# Fitting an antibody Fv to NEDD8

The surface in question is the open face of the β-sheet of NEDD8, a ubiquitin-like protein, together with nearby loops and the C-terminal tail. The binder that covers it is an antibody Fv, made of a heavy-chain and a light-chain variable domain. Every structure and binding outcome here is computed, and none comes from an experiment.

Target sequence: MLIKVKTLTGKEVELDIEASDKVERIKEKVEAKEGIPPPQQRLIYAGKQMSDEKTAADYKITGGAVLHLVLALRGGLIA

Starting design: VH: EVQLVESGGGLVKPGGSLKLSCAASGFTFSKHYMSWVRQTPEKRLEWVAMISGNGGSTYYPDSVKGRFTISRDNAKNTLYLQMSSLRSEDTAMYYCARNHEKTIFDYWGQGTLVTVSA VL: DIQMTQSPASQSASLGESVTITCLASQTIELNLAWYQQKPGKSPQLLIYAALLPADGVPSRFSGSGSGTKFSFKISSLQAEDFVSYYCQQSYSDSFTFGGGTKLEIK

Predicted starting complex, target first:
């Protein structure tokens, strides 16, 4: 199914995912397109931060869904 | 550790000019949008300028557009705010702030006070 | 410009209680909302970004929620150092605006 990942600045990236994909796998697909390592990614859907161990189906994600991608704020330098 | 240290504040007459500086350290300065945010005596926070990492894009609210100019020197890790045609309503504590993803202010300096008074 | 209406302007509470502060945006800002804490004589410090994500090192008693136009910031189990000022800020537009602030006072 096709979904969109949207940044806070409005940039959109389209991903093809499976309902069985874990969130960590979705972050890997984002990395393949955007070069952002999964540990730096925070994904938000339906007002909740998504957990890596859960699946797209667990969040009831369907085709055309919009996920929000936010870069983590961490101590020290961020690449 | 990220550090932002403002300087150049002071007392100035209406219609006058003043240039603020912010010394940045502890991060790759040229990779970040930087902002100036001011706090009025009434404790209201107002964003007044933002500049892209390479200095190619600048942003201002209408209240200061044409009077304030943000700039940066990436070789010196320094952010600037040139203020002109100053008014009494420009009296505030001026903070240097680092932007995260062009949107939020994740680190702030301690501020420099600007007083515009006859 | 996007107007941010923050309420209440002032709130009294006791140690150990919970408080909720709200911000209303004049138009949708999606998740583009941040919450800041400001201690007296100090600069603001980021607590919450993207409406709900805690910044690094922020205690778990601080939380944010909401999207679109209505946003809430909650402090659970209030501690003495929490009785300071709080501000919301939208970043949906290129003309960032802040709420008017909330001063939290110990009762």
């Amino acid at each position: 199914m096709l979904i969109k990942v949207k940044t806070l600045t409005g940039k959109e990236v389209e991903l093809d995912i499976e309902a069985s994909d874990k969130v960590e796998r979705i972050k890997e697909k984002v990395e393949a397109k955007e070069g952002i390592p999964p540990p730096q990614q925070r994904l938000i859907y339906a007002g909740k931060q998504m957990s890596d161990e859960k699946t797209a189906a667990d969040y009831k994600i369907t085709g055309g869904a919009v996920l929000h991608l936010v870069l983590a704020l961490r101590g020290g330098l961020i690449a | 550790e990220v550090q932002l240290v403002e300087s150049g504040g002071g007392l100035v007459k209406p219609g006058g000019s003043l240039k603020l500086s912010c010394a940045a350290s502890g991060f790759t300065f040229s990779k970040h949008y930087m902002s100036w945010v001011r706090q009025t005596p009434e404790k209201r926070l107002e964003w007044v300028a933002m500049i892209s990492g390479n200095g190619g894009s600048t942003y201002y609210p209408d209240s200061v557009k044409g009077r304030f100019t943000i700039s940066r020197d990436n070789a010196k890790n320094t952010l600037y705010l040139q203020m002109s045609s100053l008014r009494s309503e420009d009296t505030a504590m001026y903070y240097c702030a680092r932007n995260h993803e062009k949107t939020i202010f994740d680190y702030w300096g301690q501020g420099t006070l600007v007083t515009v008074s006859a | 410009d996007i107007q941010m209406t923050q309420s209440p302007a002032s709130q009294s509470a006791s140690l150990g209680e919970s408080v909720t502060i709200t911000c209303l945006a004049s138009q949708t800002i999606e998740l583009n909302l941040a919450w800041y804490q400001q201690k007296p004589g100090k600069s603001p410090q980021l607590l919450i970004y993207a409406a709900l994500l805690p910044a690094d090192g922020v205690p778990s008693r601080f939380s944010g929620s909401g999207s679109g136009t209505k946003f809430s910031f909650k402090i659970s189990s209030l501690q003495a150092e929490d009785f300071v000022s709080y501000y919301c800020q939208q970043s949906y537009s290129d003309s960032f605006t802040f709420g008017g602030g909330t001063k939290l006072e110990i009762k």

Residues are numbered sequentially along each chain, not by an antibody numbering scheme. Each trial mutates the parent, meaning the best design so far, and is compared with it.

## Trial 1

Light-chain Leu53→His alters a CDR-L2 residue that rests against the target's Arg42, Ile44, Gln49 and Val70. What does a polar ring do here?

Prediction: Binding is predicted to be much weaker, and the parent stays. The variant has no reliable bound structure. Histidine probably matches the hydrophobic Ile44 and Val70 less well than leucine does, in both shape and polarity.

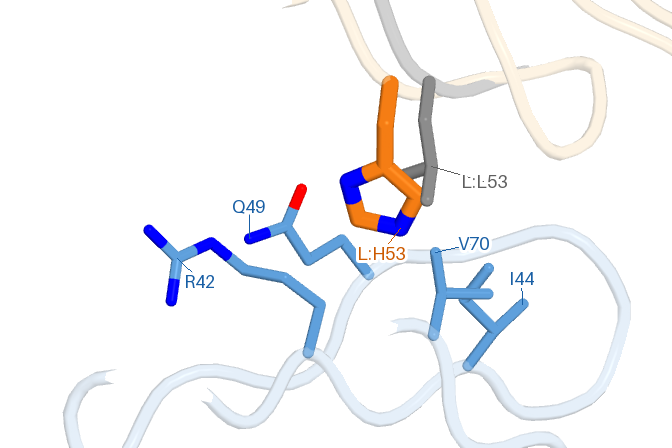
Light-chain Leu53→His near the target's Arg42, Ile44, Gln49 and Val70, with the old side chain gray, the new one orange and target residues blue. Each close-up shows one of several predicted models, with close polar atoms joined by dashes; only those that persist from model to model count as bonds in the text.

## Trial 2

Light-chain Leu52, also in CDR-L2, touches the target's Ile44, Gly47 and Gln49. How does Leu52→Lys fare?

Prediction: Predicted affinity is far lower, so leucine remains. No dependable binding arrangement emerges. Lysine may cover Ile44 poorly, and it brings a positive charge near the target's Lys48.

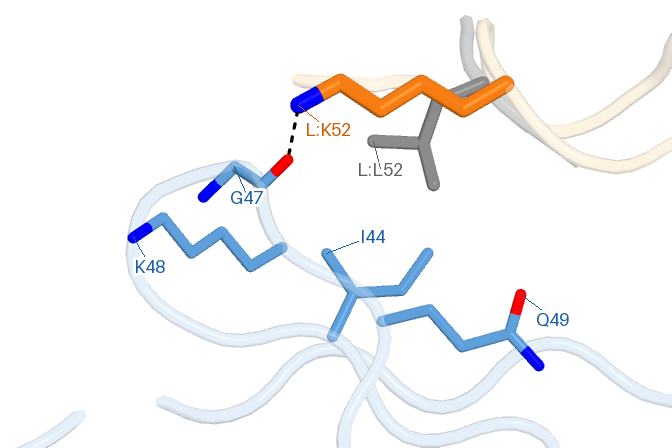
Light-chain Leu52→Lys beside the target's Ile44, Gly47, Lys48 and Gln49.

## Trial 3

Heavy-chain Glu101, in CDR-H3, lies against the target's Leu71 and hydrogen-bonds to its backbone. What follows from Glu101→Trp?

Prediction: The mutation is predicted to weaken binding and is dropped. The position of the Fv becomes uncertain. A bulky indole may disturb the close approach that a hydrogen bond to the target's backbone requires.

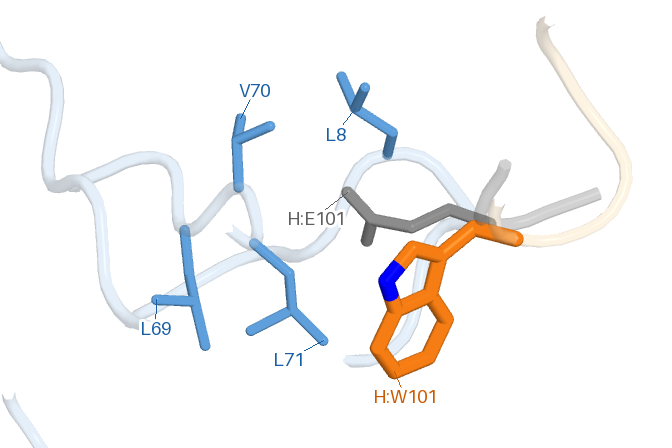
Heavy-chain Glu101→Trp with the target's Leu8, Leu69, Val70 and Leu71.

## Trial 4

Light-chain Glu30, in CDR-L1, forms a salt bridge with the target's Lys6. What happens when Glu30→Lys reverses its charge?

Prediction: The reversal is predicted to be very harmful, and the parent stands. The modelled complex is unreliable, but the likely cause is simple: an attraction to Lys6 becomes a repulsion.

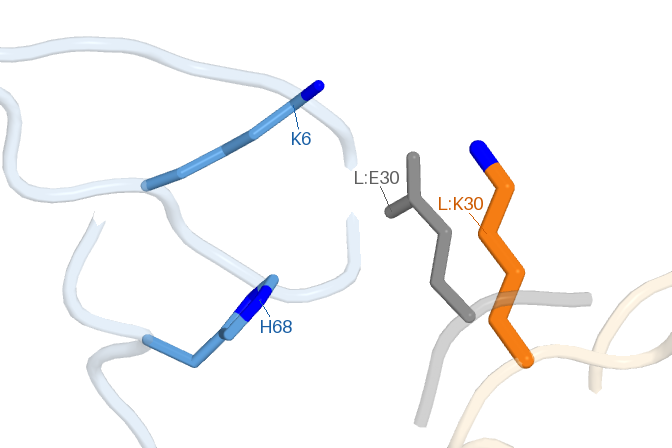
Light-chain Glu30→Lys near the target's Lys6 and His68.

## Trial 5

Light-chain Leu31→Gly removes a CDR-L1 side chain that sits against the target's Ile44 and His68. How does the interface respond?

Prediction: Predicted binding is much weaker, and glycine is not kept. The Fv finds no convincing placement. Glycine presumably leaves a gap over Ile44 and may also loosen the loop.

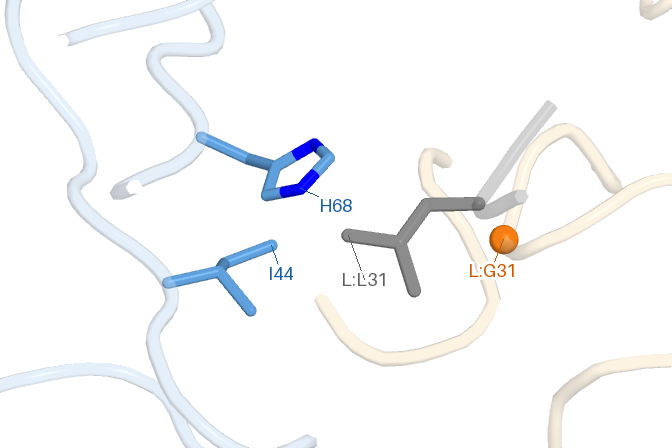
Light-chain Leu31→Gly next to the target's Ile44 and His68.

## Trial 6

Light-chain Glu30→Asp shortens the acid that pairs with the target's Lys6 by one methylene group. What is the effect?

Prediction: The swap is predicted to be harmless but brings no clear gain, so glutamate stays. Asp30 still forms the salt bridge, and heavy-chain Glu101 picks up contact with the target's Val70. Charge seems to matter more here than exact reach.

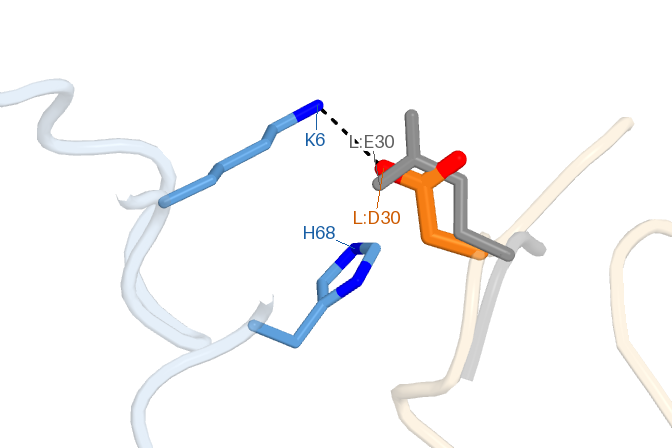
Light-chain Glu30→Asp near the target's Lys6 and His68.

## Trial 7

Light-chain Leu53→Phe puts a larger hydrophobic group where leucine meets the target's Arg42, Ile44, Gln49 and Val70. How does it compare?

Prediction: Predicted affinity is lower, and the parent is retained. No trustworthy structure shows where the ring goes. Since phenylalanine is also nonpolar, size or shape is the likelier problem.

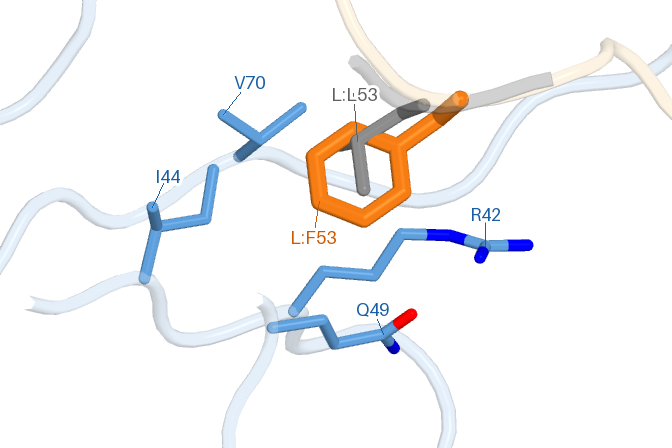
Light-chain Leu53→Phe among the target's Arg42, Ile44, Gln49 and Val70.

## Trial 8

Light-chain Ala50, in CDR-L2, touches the target's Val70. What does Ala50→Asp do to binding?

Prediction: It is predicted to weaken binding greatly and is discarded. How this variant would dock is unclear. A carboxylate pressed against valine would probably give up its water without gaining a polar partner.

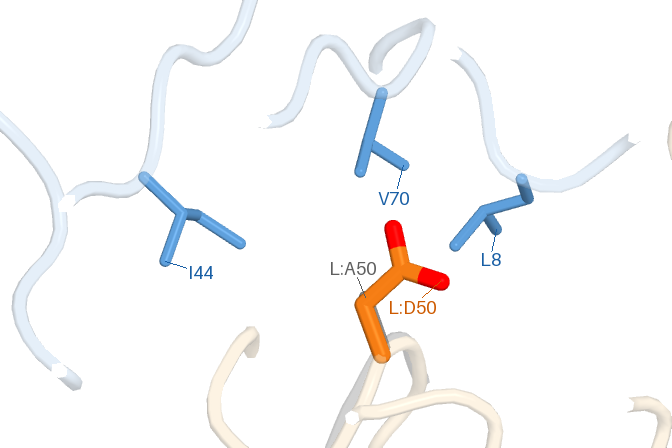
Light-chain Ala50→Asp, laid onto the parent's pose, with the target's Leu8, Ile44 and Val70.

## Trial 9

Light-chain Leu53→Ser offers a small hydroxyl-bearing side chain in place of leucine's contacts with the target's Arg42, Ile44, Gln49 and Val70. How does that trade turn out?

Prediction: Predicted binding is weaker, so Leu53 stays. Ser53 hydrogen-bonds to the target's Arg42, as do light-chain Tyr49 and the backbone of light-chain Pro54. Tyr49 also bonds to the backbone of the target's Leu71, while heavy-chain His100 and Glu101 lose their bonds to it. The new polar contacts apparently fail to repay those losses and the missing cover over Ile44 and Val70.

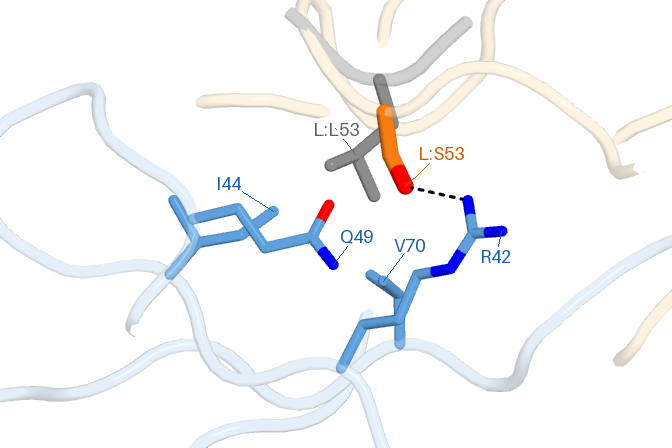
Light-chain Leu53→Ser with the target's Arg42, Ile44, Gln49 and Val70.

## Trial 10

Light-chain Glu30→Trp replaces the salt-bridge partner of the target's Lys6 with a large aromatic residue. What results?

Prediction: The mutation is predicted to be harmful and is not carried forward. Trp30 makes no lasting contact with the target. The three substitutions here fit an electrostatic explanation: predicted binding holds with an acid, falls with a neutral residue and falls sharply with a base.

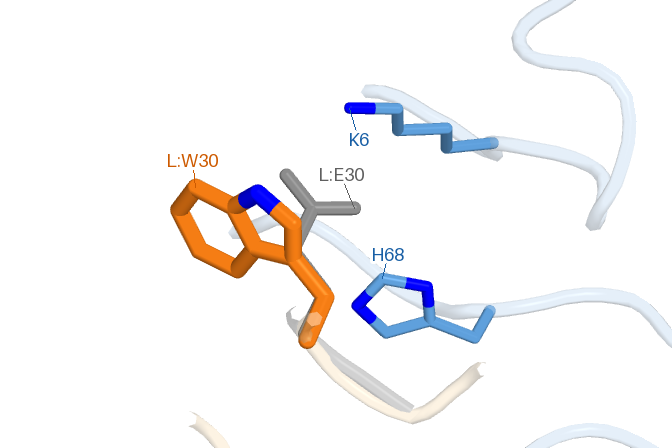
Light-chain Glu30→Trp near the target's Lys6 and His68.

## Trial 11

Heavy-chain Asp106, in CDR-H3, lies against Leu73 in the target's tail. What comes of Asp106→Ala?

Prediction: Predicted binding is stronger, and this variant becomes the parent. Ala106 touches the same Leu73, so the contacts alone do not explain the gain. One possibility is that a methyl group is cheaper than a charge to bury beside leucine.

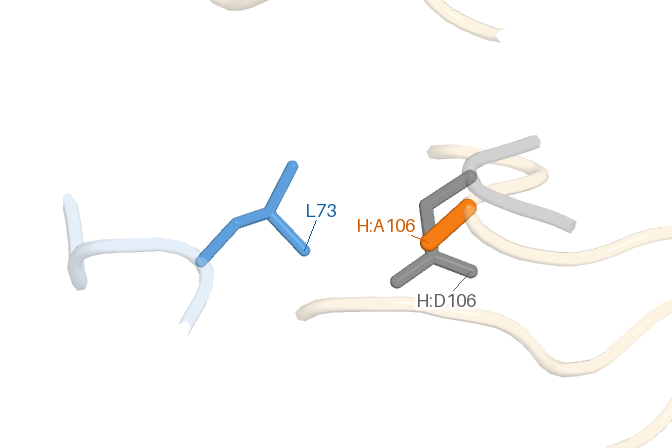
Heavy-chain Asp106→Ala beside the target's Leu73.

## Trial 12

Light-chain Ala55, in CDR-L2, only grazes the target's Leu73. How does Ala55→Arg affect the complex?

Prediction: The mutation is predicted to strengthen binding and joins heavy-chain Ala106 in the parent. Arg55 lies along the target's Leu73 and Gly76 and hydrogen-bonds to the backbone of Gly75. Its length probably lets it reach a stretch of tail that alanine cannot, where glycines leave the backbone exposed.

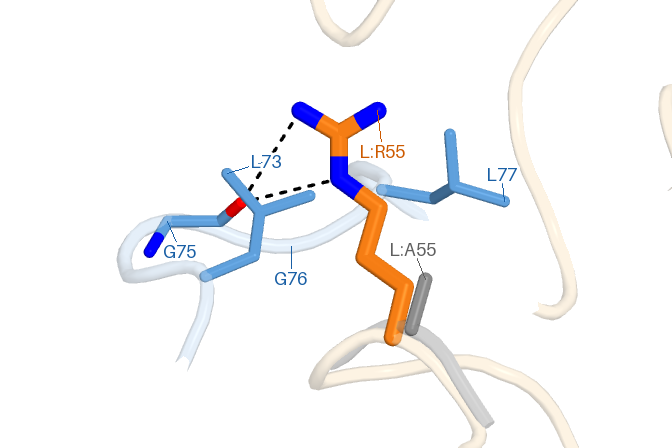
Light-chain Ala55→Arg with the target's Leu73, Gly75, Gly76 and Leu77.

## Trial 13

Light-chain Leu31→Ile moves the branch point of the side chain touching the target's Ile44 and His68. Does the change of shape matter?

Prediction: Predicted affinity is higher, and Ile31 is carried forward. It keeps both contacts and also reaches the target's Leu8. Branching nearer the backbone seems to spread the same hydrophobic volume more usefully across the patch.

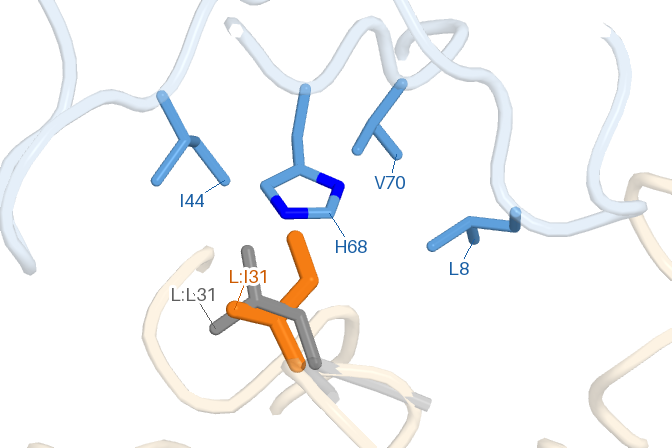
Light-chain Leu31→Ile with the target's Leu8, Ile44, His68 and Val70.

## Trial 14

The parent now carries heavy-chain Ala106 and light-chain Arg55 and Ile31. Its light-chain Leu53 still meets the target's Arg42, Ile44, Gln49 and Val70. What does Leu53→Phe do in this setting?

Prediction: Binding is again predicted to be weaker, and leucine is kept. This time the ring is resolved, touching the same target residues. Heavy-chain Glu101 and light-chain Ala50 gain contact with the target's Leu8, while light-chain Leu52 loses the target's Gly47. These shifts suggest that the ring is accommodated by nudging the interface into a poorer fit.

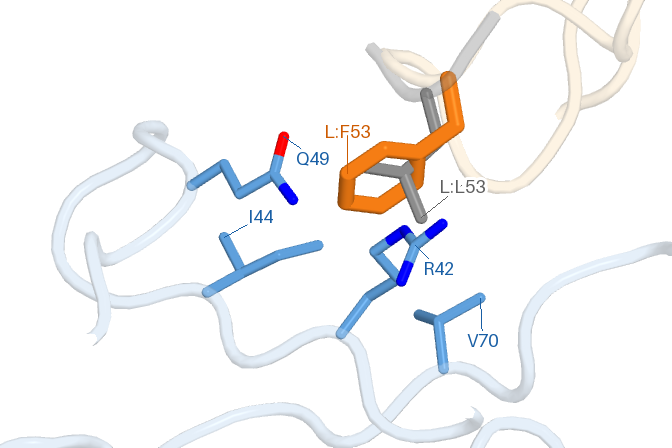
Light-chain Leu53→Phe against the target's Arg42, Ile44, Gln49 and Val70.

## Trial 15

Heavy-chain Thr103, in CDR-H3, rests on the target's Leu8. How does Thr103→Asp perform?

Prediction: Predicted affinity is much lower, leaving the parent unchanged. No credible complex is obtained. As with light-chain Ala50→Asp, the likely cost is a charge placed against a hydrophobic side chain.

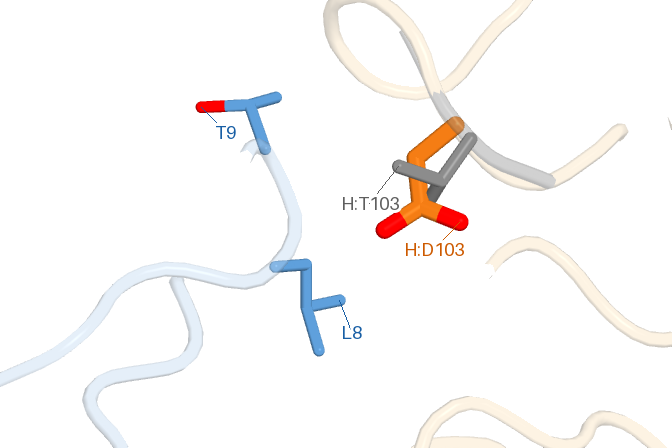
Heavy-chain Thr103→Asp, laid onto the parent's pose, with the target's Leu8 and Thr9.

## Trial 16

Light-chain Ile31→Phe enlarges the residue that contacts the target's Leu8, Ile44 and His68. What does the added bulk do?

Prediction: It is predicted to weaken binding severely, so Ile31 remains. Phe31 keeps the target's Ile44 and His68 but exchanges Leu8 for Gly47, and light-chain Gln45 gains contact with the target's Leu77. Leucine also lacks the Leu8 contact, so that loss alone is unlikely to explain so large a drop. The ring probably fits the space poorly.

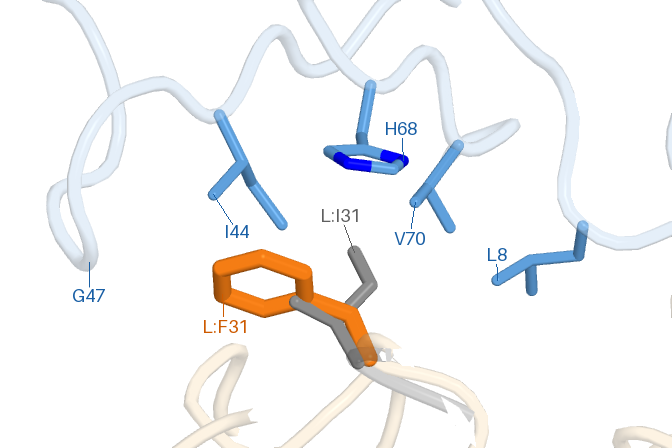
Light-chain Ile31→Phe with the target's Leu8, Ile44, Gly47, His68 and Val70.

## The final design

The best design comes from trial 13 and combines heavy-chain Asp106→Ala with light-chain Ala55→Arg and Leu31→Ile. Its predicted binding is much stronger than the starting design's, and its interface is modelled with confidence. In this model Arg55 retains only its contact with the target's Leu73, so the hydrogen bond seen in trial 12 may not be essential.

Final sequence: VH: EVQLVESGGGLVKPGGSLKLSCAASGFTFSKHYMSWVRQTPEKRLEWVAMISGNGGSTYYPDSVKGRFTISRDNAKNTLYLQMSSLRSEDTAMYYCARNHEKTIFAYWGQGTLVTVSA VL: DIQMTQSPASQSASLGESVTITCLASQTIEINLAWYQQKPGKSPQLLIYAALLPRDGVPSRFSGSGSGTKFSFKISSLQAEDFVSYYCQQSYSDSFTFGGGTKLEIK

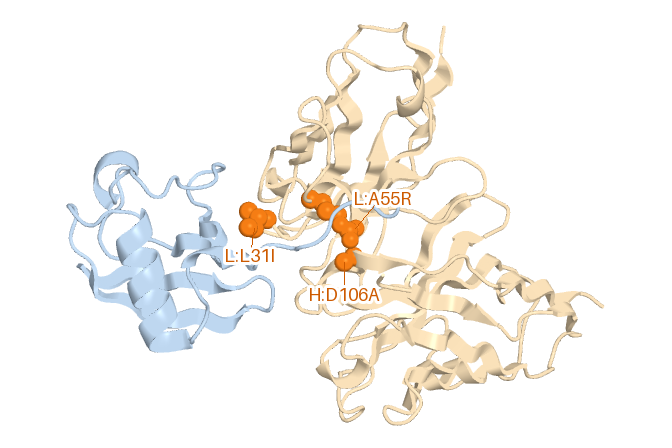
The whole final complex, with the target pale blue, the binder pale orange and the side chains that differ from the start as orange spheres.

## What NEDD8 wants from a binder

The predictions favor close-fitting aliphatic side chains over the target's Leu8, Ile44 and Val70. Among the residues tried, that means isoleucine at light-chain 31, leucine at light-chain 52 and 53, and alanine at light-chain 50. At the edge of this patch they favor an acid at light-chain 30, either glutamate or aspartate, to pair with the target's Lys6.

Toward the tail, the models keep heavy-chain His100 and Glu101 hydrogen-bonded to the backbone of the target's Leu71. Around the target's Leu73, they favor a small, uncharged alanine at heavy-chain 106 and the long reach of arginine at light-chain 55. Light-chain Tyr49 also holds Leu73, though no trial tests it.

The predictions argue against charges facing the hydrophobic patch, as at light-chain 50 and 52 or heavy-chain 103, and against a positive charge opposite the target's Lys6. They also disfavor aromatic rings at light-chain 30, 31 and 53 or heavy-chain 101, and shrinking light-chain 31 or 53, even when that buys new hydrogen bonds.